Q: The target is a transcription regulator TrmB N-terminal domain-containing protein: MSDNQQTLENLLVDEQEISEEILHDLLNNYIRIGKQSGDLIPQDGFHELTAKQKAVIVLLSQRARQELDMVETEWLSPTEISEQSGVKKGTIYPTVRELNNGGLVEDDDGSYRIPSHSINQAREYIDGGEDDE

The starting design is a 68-residue minibinder: PSPATRAFLALVERGDLYEARRQIYRYIKENFAGNKRAQERLYKAMRAARTERQFLAVIRLVSRYEAQ

Co-folded model of the target and the binder:
Amino acid sequence: MSDNQQTLENLLVDEQEISEEILHDLLNNYIRIGKQSGDLIPQDGFHELTAKQKAVIVLLSQRARQELDMVETEWLSPTEISEQSGVKKGTIYPTVRELNNGGLVEDDDGSYRIPSHSINQAREYIDGGEDDE
Amino acid sequence: PSPATRAFLALVERGDLYEARRQIYRYIKENFAGNKRAQERLYKAMRAARTERQFLAVIRLVSRYEAQ
């Protein structure tokens, strides 16, 4: 390889490894995944989250489960997000719309996901949290 | 039954539903991409599967679609 090519290669990262590390860091205090069932098991910290943060954690969890081959897709409907988060559907529908308008989640025919390039933005929703501190 | 289906049965029979789930999902994704109706029906069955009996039902459904 040329010297420029070897120098530029230092900028390369494995996107999957970085995404997995970020997902683990974001989820570790909030959920576990049932080894046999694949279901989300909320931890104590999850119950303290806002409805918006709960929706974000559920969507991140779907990505983690898809990466583990425990679900078929990264996409969740608002009904599925409601069921997994414990947040009422009447709150979830406007919440995911707001998250989509803010650029965190993608919409495809009424289903939602956090795309891989937005995972770090999701950290700001979970870690930063407060608008008026 | 296909070699994949025999492998799934072995996993389920020894109670390894964790690996069975992962292997069956990968199989459905890879081998039924060209048959969306079958793929979605199999995914629906997998989403509902929790017990060994339910996993055996999914495996039988996979075998049925493979025979077509």

Where do they meet?

A: The binder's second and third helices and a following loop face two target stretches, Lys35 to Asp39 and Leu68 to Glu72. The site is mostly loop, with acidic side chains beside nonpolar ones. Every structure and outcome here is a computed prediction, with nothing measured in a lab.

Q: Is R26A/Y43L a predicted improvement over the start?

A: No, it's a large step backward. Binder Arg26 in helix 2 forms a salt bridge with target Asp69, and Tyr43 in helix 3 rests against target Glu72. With both replaced, no reliable binding arrangement emerges, though their separate costs are unknown. The start remains the working design.

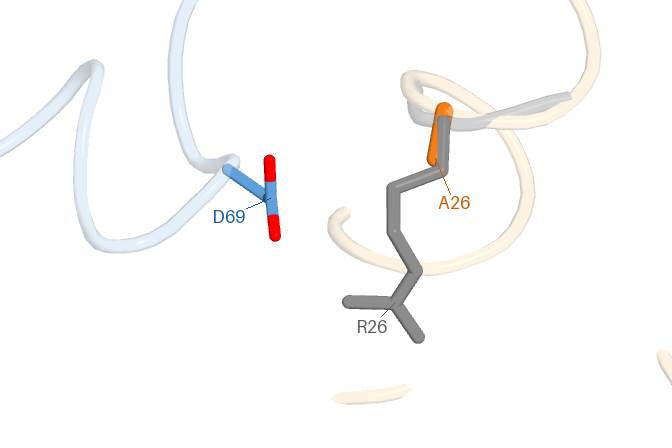
R26A is overlaid on the earlier pose near target Asp69, with the old side chain gray, the new one orange and the target blue. These views use one predicted model apiece and draw its polar contacts as dashes; the text follows the consensus of the predictions, so the two can differ.

Q: Does T5A/A33P make the binder stickier?

A: No, it's predicted to be about equally sticky. Binder positions 5, in helix 1, and 33, in a loop, make no lasting target contact before or after. Neither substitution is kept.

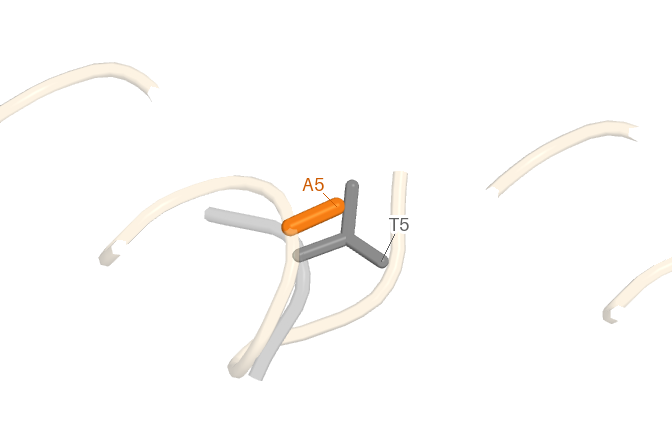
T5A is shown, with no target residue close enough to draw.

Q: How does R22K affect the bound state?

A: The modelled complex is greatly destabilised. Binder Arg22 in helix 2 hydrogen bonds to the backbone of target Leu68 and lies against Asp69, whereas the mutant cannot be placed with confidence. Lysine keeps the charge, so arginine's reach or branched tip probably matters.

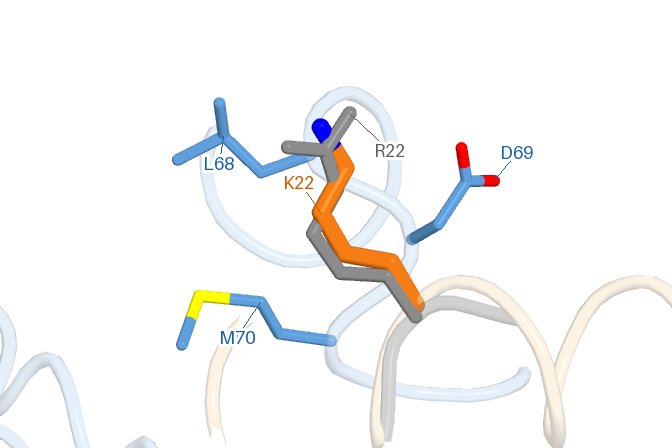
R22K is shown with target Leu68, Asp69 and Met70.

Q: Would A49V bind any differently?

A: Yes, more strongly in the prediction, and it becomes the working design. The binder's loop residue Ala49 has no regular partner, while valine just grazes target Ser37. Binder Leu17, Arg22 and Arg50 gain packing against target Gln36, Leu68 and Asp39 respectively, and binder Arg21 loses its packing on Ser37. The branched side chain may help indirectly, by adjusting the fit.

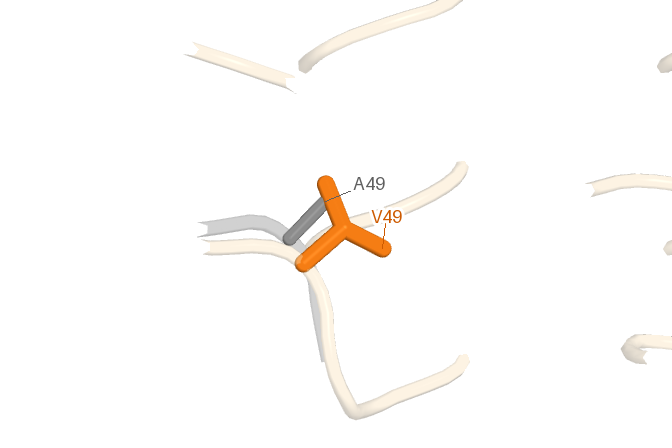
A49V is shown, with no target residue within drawing range.

Q: Is R47S/V62I a gain, a loss or neutral?

A: A large predicted loss. Binder Arg47 in helix 3 forms a salt bridge with target Glu72, and short, uncharged serine loses that contact. Binder position 62 in helix 4 stays off the target, so the missing bridge is the likelier cause, though the pair cannot prove it.

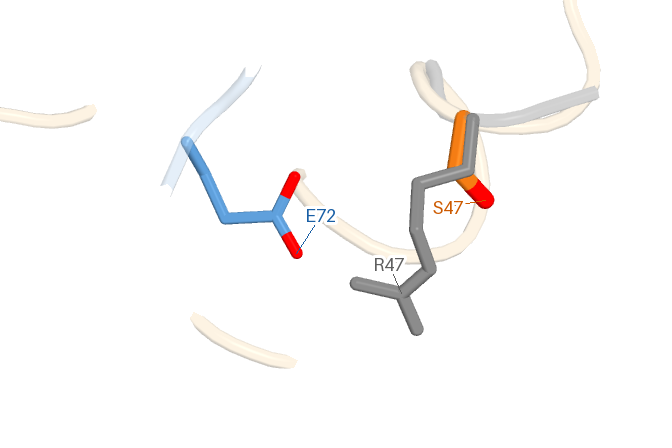
R47S is shown with target Glu72.

Q: Does R22A/R50Y improve on the working design?

A: No, predicted binding is far worse, with no dependable pose. Alanine cannot make binder Arg22's hydrogen bond to target Leu68. The binder's loop residue Arg50 lies against target Ser37 and pairs with Asp39, using a charge that tyrosine lacks. Either loss could matter.

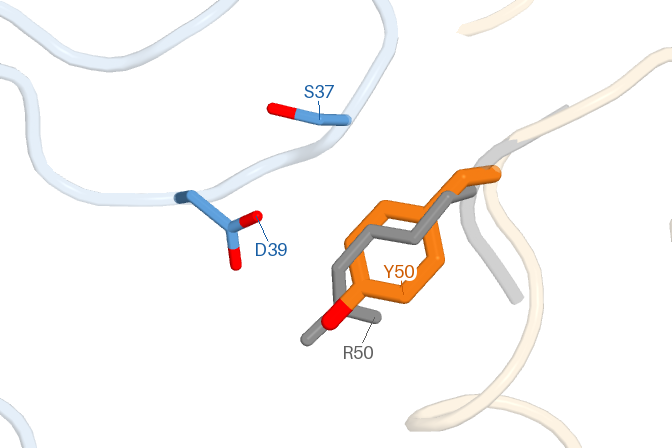
R50Y is overlaid on the earlier pose beside target Ser37 and Asp39.

Q: Does E52P/R64E make it stickier?

A: Yes, it's predicted to be stickier, and both substitutions join Val49 in the working design. Neither position in binder helix 4 has a steady target contact before or after, so contacts don't explain the gain. Proline might steady the helix's start, or glutamate might ease repulsion within this arginine-rich binder.

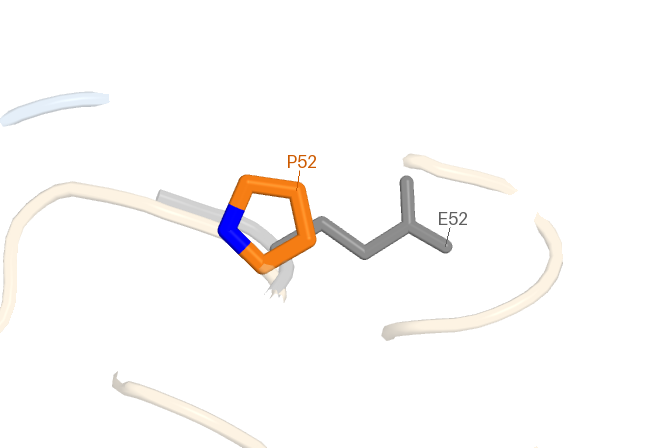
E52P is shown, with no target residue near enough to include.

Q: What does R21S/R22Y do to the bound state?

A: It sharply destabilises the computed complex, leaving the docking uncertain. Binder Arg21 in helix 2 hydrogen bonds to the backbone of target Gln36 and Ser37 and leans on Met70, while binder Arg22 bonds to the backbone of target Leu68. Serine is probably too short, and tyrosine the wrong shape, to stand in.

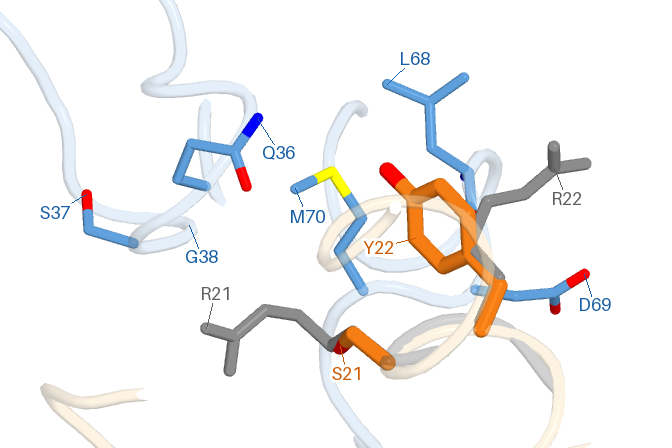
R21S/R22Y is overlaid on the earlier pose with target Gln36 to Gly38 and Leu68 to Met70.

Q: Would V49A/E64R change how it binds?

A: Yes, it's expected to bind much more weakly. These reversions remove binder Val49's light touch on target Ser37, while binder position 64 stays out of contact. That agrees with valine's earlier benefit, but so small a contact hardly explains the drop, and Arg64 may contribute.

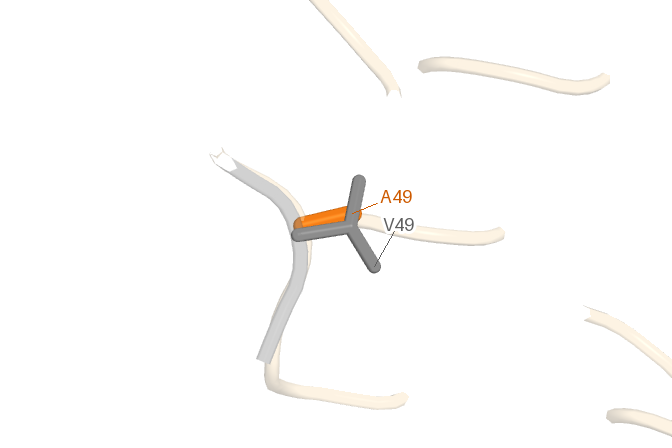
V49A is shown, with no target residue close enough to draw.

Q: Gain, loss or neutral for Y25R/Y43R?

A: A heavy predicted loss, with no convincing pose. Binder Tyr25 in helix 2 spreads across target Asp69, Met70, Val71 and Glu72, and binder Tyr43 also meets Glu72. Positive charge apparently cannot replace this pair of flat rings, even beside acidic residues.

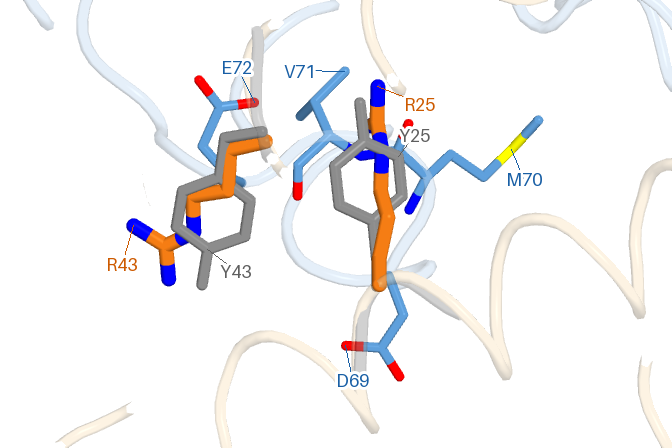
Y25R/Y43R is overlaid on the earlier pose with target Asp69 to Glu72.

Q: Is L17T/R21Y an improvement?

A: No, it's a major predicted setback, and the binder finds no settled position. Threonine shortens binder Leu17, which lies against target Gln36 from helix 2. Tyrosine probably cannot reproduce binder Arg21's hydrogen bonds to the target backbone. Arg21 changes alongside another residue again, so its share is uncertain.

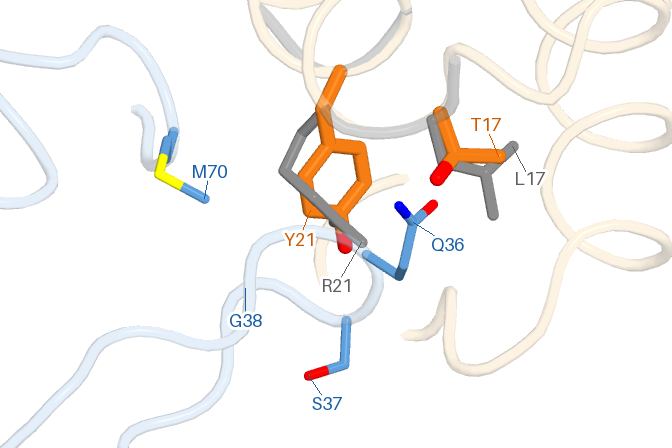
L17T/R21Y is overlaid on the earlier pose with target Gln36, Ser37, Gly38 and Met70.

Q: Is the Y18Q/R47N mutant stickier?

A: No, it's modelled as far less sticky, without a trustworthy pose. Binder Tyr18 in helix 2 nestles against target Lys35 and Met70, and binder Arg47 pairs with target Glu72. The two neutral amides give up both an aromatic surface and a charge, and either may be responsible.

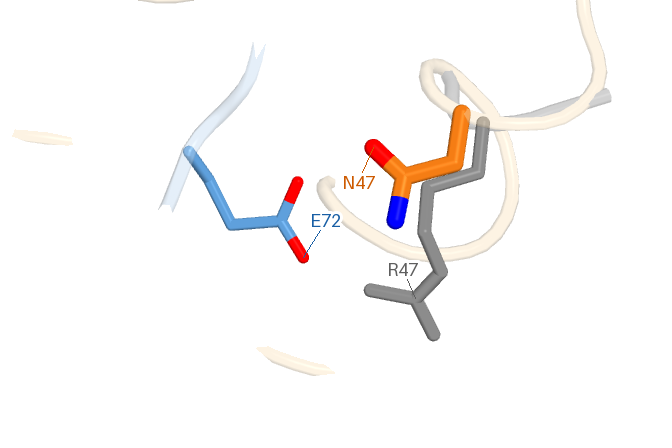
R47N is overlaid on the earlier pose near target Glu72.

Q: How would you characterise the impact of R26W/R50E?

A: The predicted bound state is severely destabilised and has no clear geometry. Bulky, neutral tryptophan cannot keep binder Arg26's salt bridge with target Asp69. Glutamate at binder position 50 plausibly turns attraction to target Asp39 into repulsion.

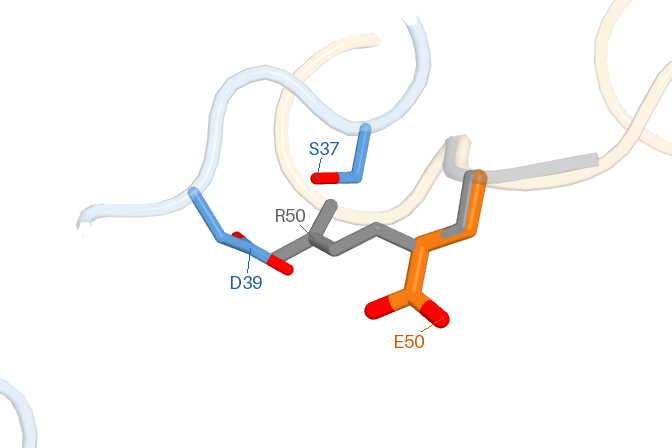
R50E is overlaid on the earlier pose beside target Ser37 and Asp39.

Q: Would Y43F/R50K bind any differently?

A: No, essentially no differently in the prediction, so it isn't kept. Binder Phe43 still rests on target Glu72, and binder Lys50 retains both the Ser37 contact and the Asp39 salt bridge. A ring and a positive charge, respectively, seem sufficient here.

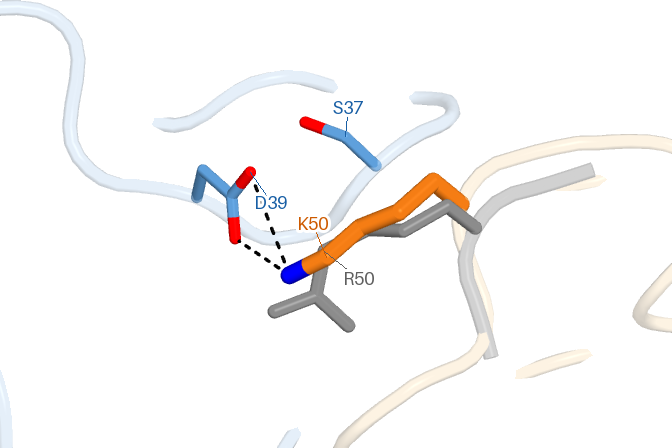
R50K is shown with target Ser37 and Asp39.

Q: How would you label L17Y: gain, loss or neutral?

A: Neutral for predicted binding, and the working design stands. Binder Tyr17 meets target Gln36 as leucine does. Backbone hydrogen bonds appear between binder Tyr18 and target Lys35, and between binder Arg50 and target Gln36, but binder Arg22 loses its bond to Leu68. These shifts may cancel.

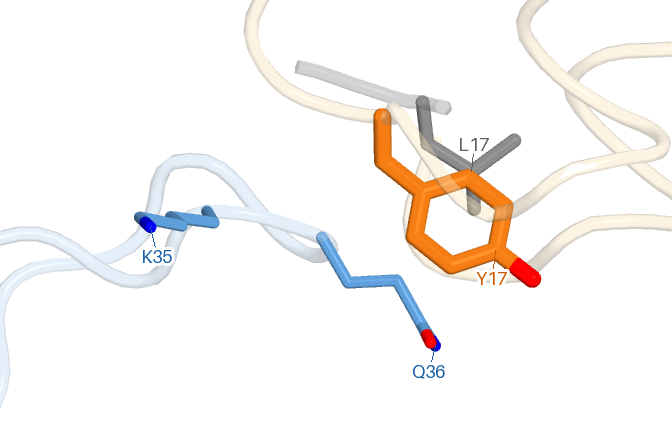
L17Y is shown with target Lys35 and Gln36.

Q: Does L17Y/Y18F improve on the working design?

A: Yes, it's a predicted improvement, and both substitutions are kept. The hydrogen bonds shift as with L17Y alone, but binder Phe18 touches target Leu68 as well as Lys35 and Met70. That points to Y18F, at least alongside Tyr17. Without its hydroxyl, the ring probably suits this nonpolar patch better.

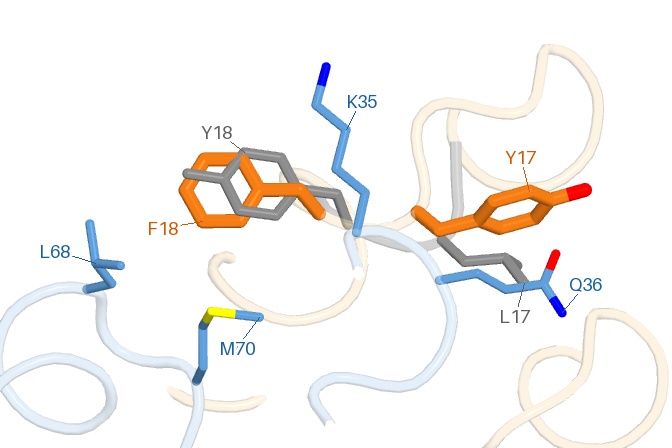
L17Y/Y18F is shown with target Lys35, Gln36, Leu68 and Met70.

Q: What is the effect of R47E on the bound state?

A: It's strongly destabilised in the prediction, with no credible placement. Reversing binder Arg47's charge removes the salt bridge to target Glu72 and probably repels it. This single substitution supports a need for positive charge there, as the serine and asparagine mutants suggest.

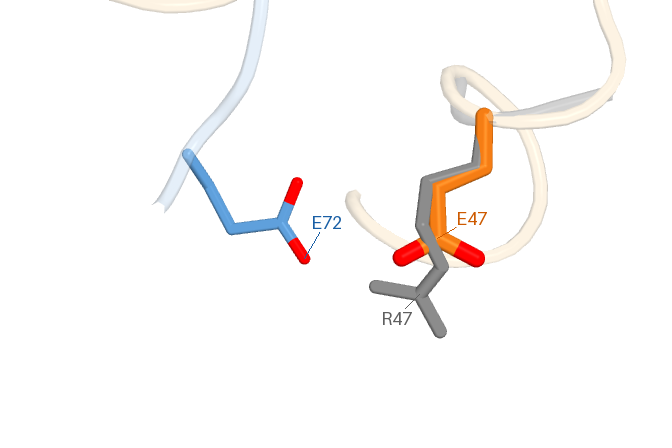
R47E is overlaid on the earlier pose near target Glu72.

Q: Which design is best overall?

A: The one carrying L17Y/Y18F/A49V/E52P/R64E, which has a confidently modelled interface and far better predicted binding than the start: PSPATRAFLALVERGDYFEARRQIYRYIKENFAGNKRAQERLYKAMRAVRTPRQFLAVIRLVSEYEAQ

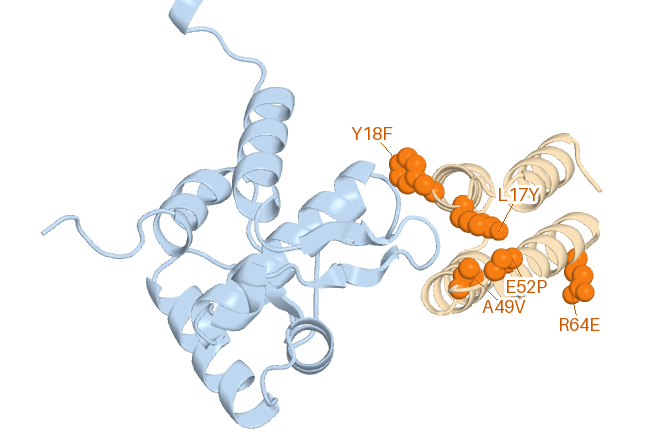
The final complex has the target in pale blue and the binder in pale orange, with side chains that differ from the start as orange spheres.

Q: What does this target want from a binder?

A: The predictions favor positive charges at binder positions 26, 47 and 50, facing target Asp69, Glu72 and Asp39, with lysine apparently tolerated at 50. They favor arginine at binder position 21 for bonding to the target backbone, and at 22, although Arg22 ends up only resting against target Asp69.

Rings supply much of the packing: binder Phe18 against target Lys35, Leu68 and Met70, binder Tyr25 across Asp69 to Glu72, and tyrosine or phenylalanine at binder position 43. Binder position 17 accepts leucine or tyrosine, while Val49 and the Pro52/Glu64 pair are favored despite little or no direct contact.

The predictions argue against placing acids opposite the target's acids, stripping out the interface rings or arginines, and assuming that lysine can replace arginine everywhere.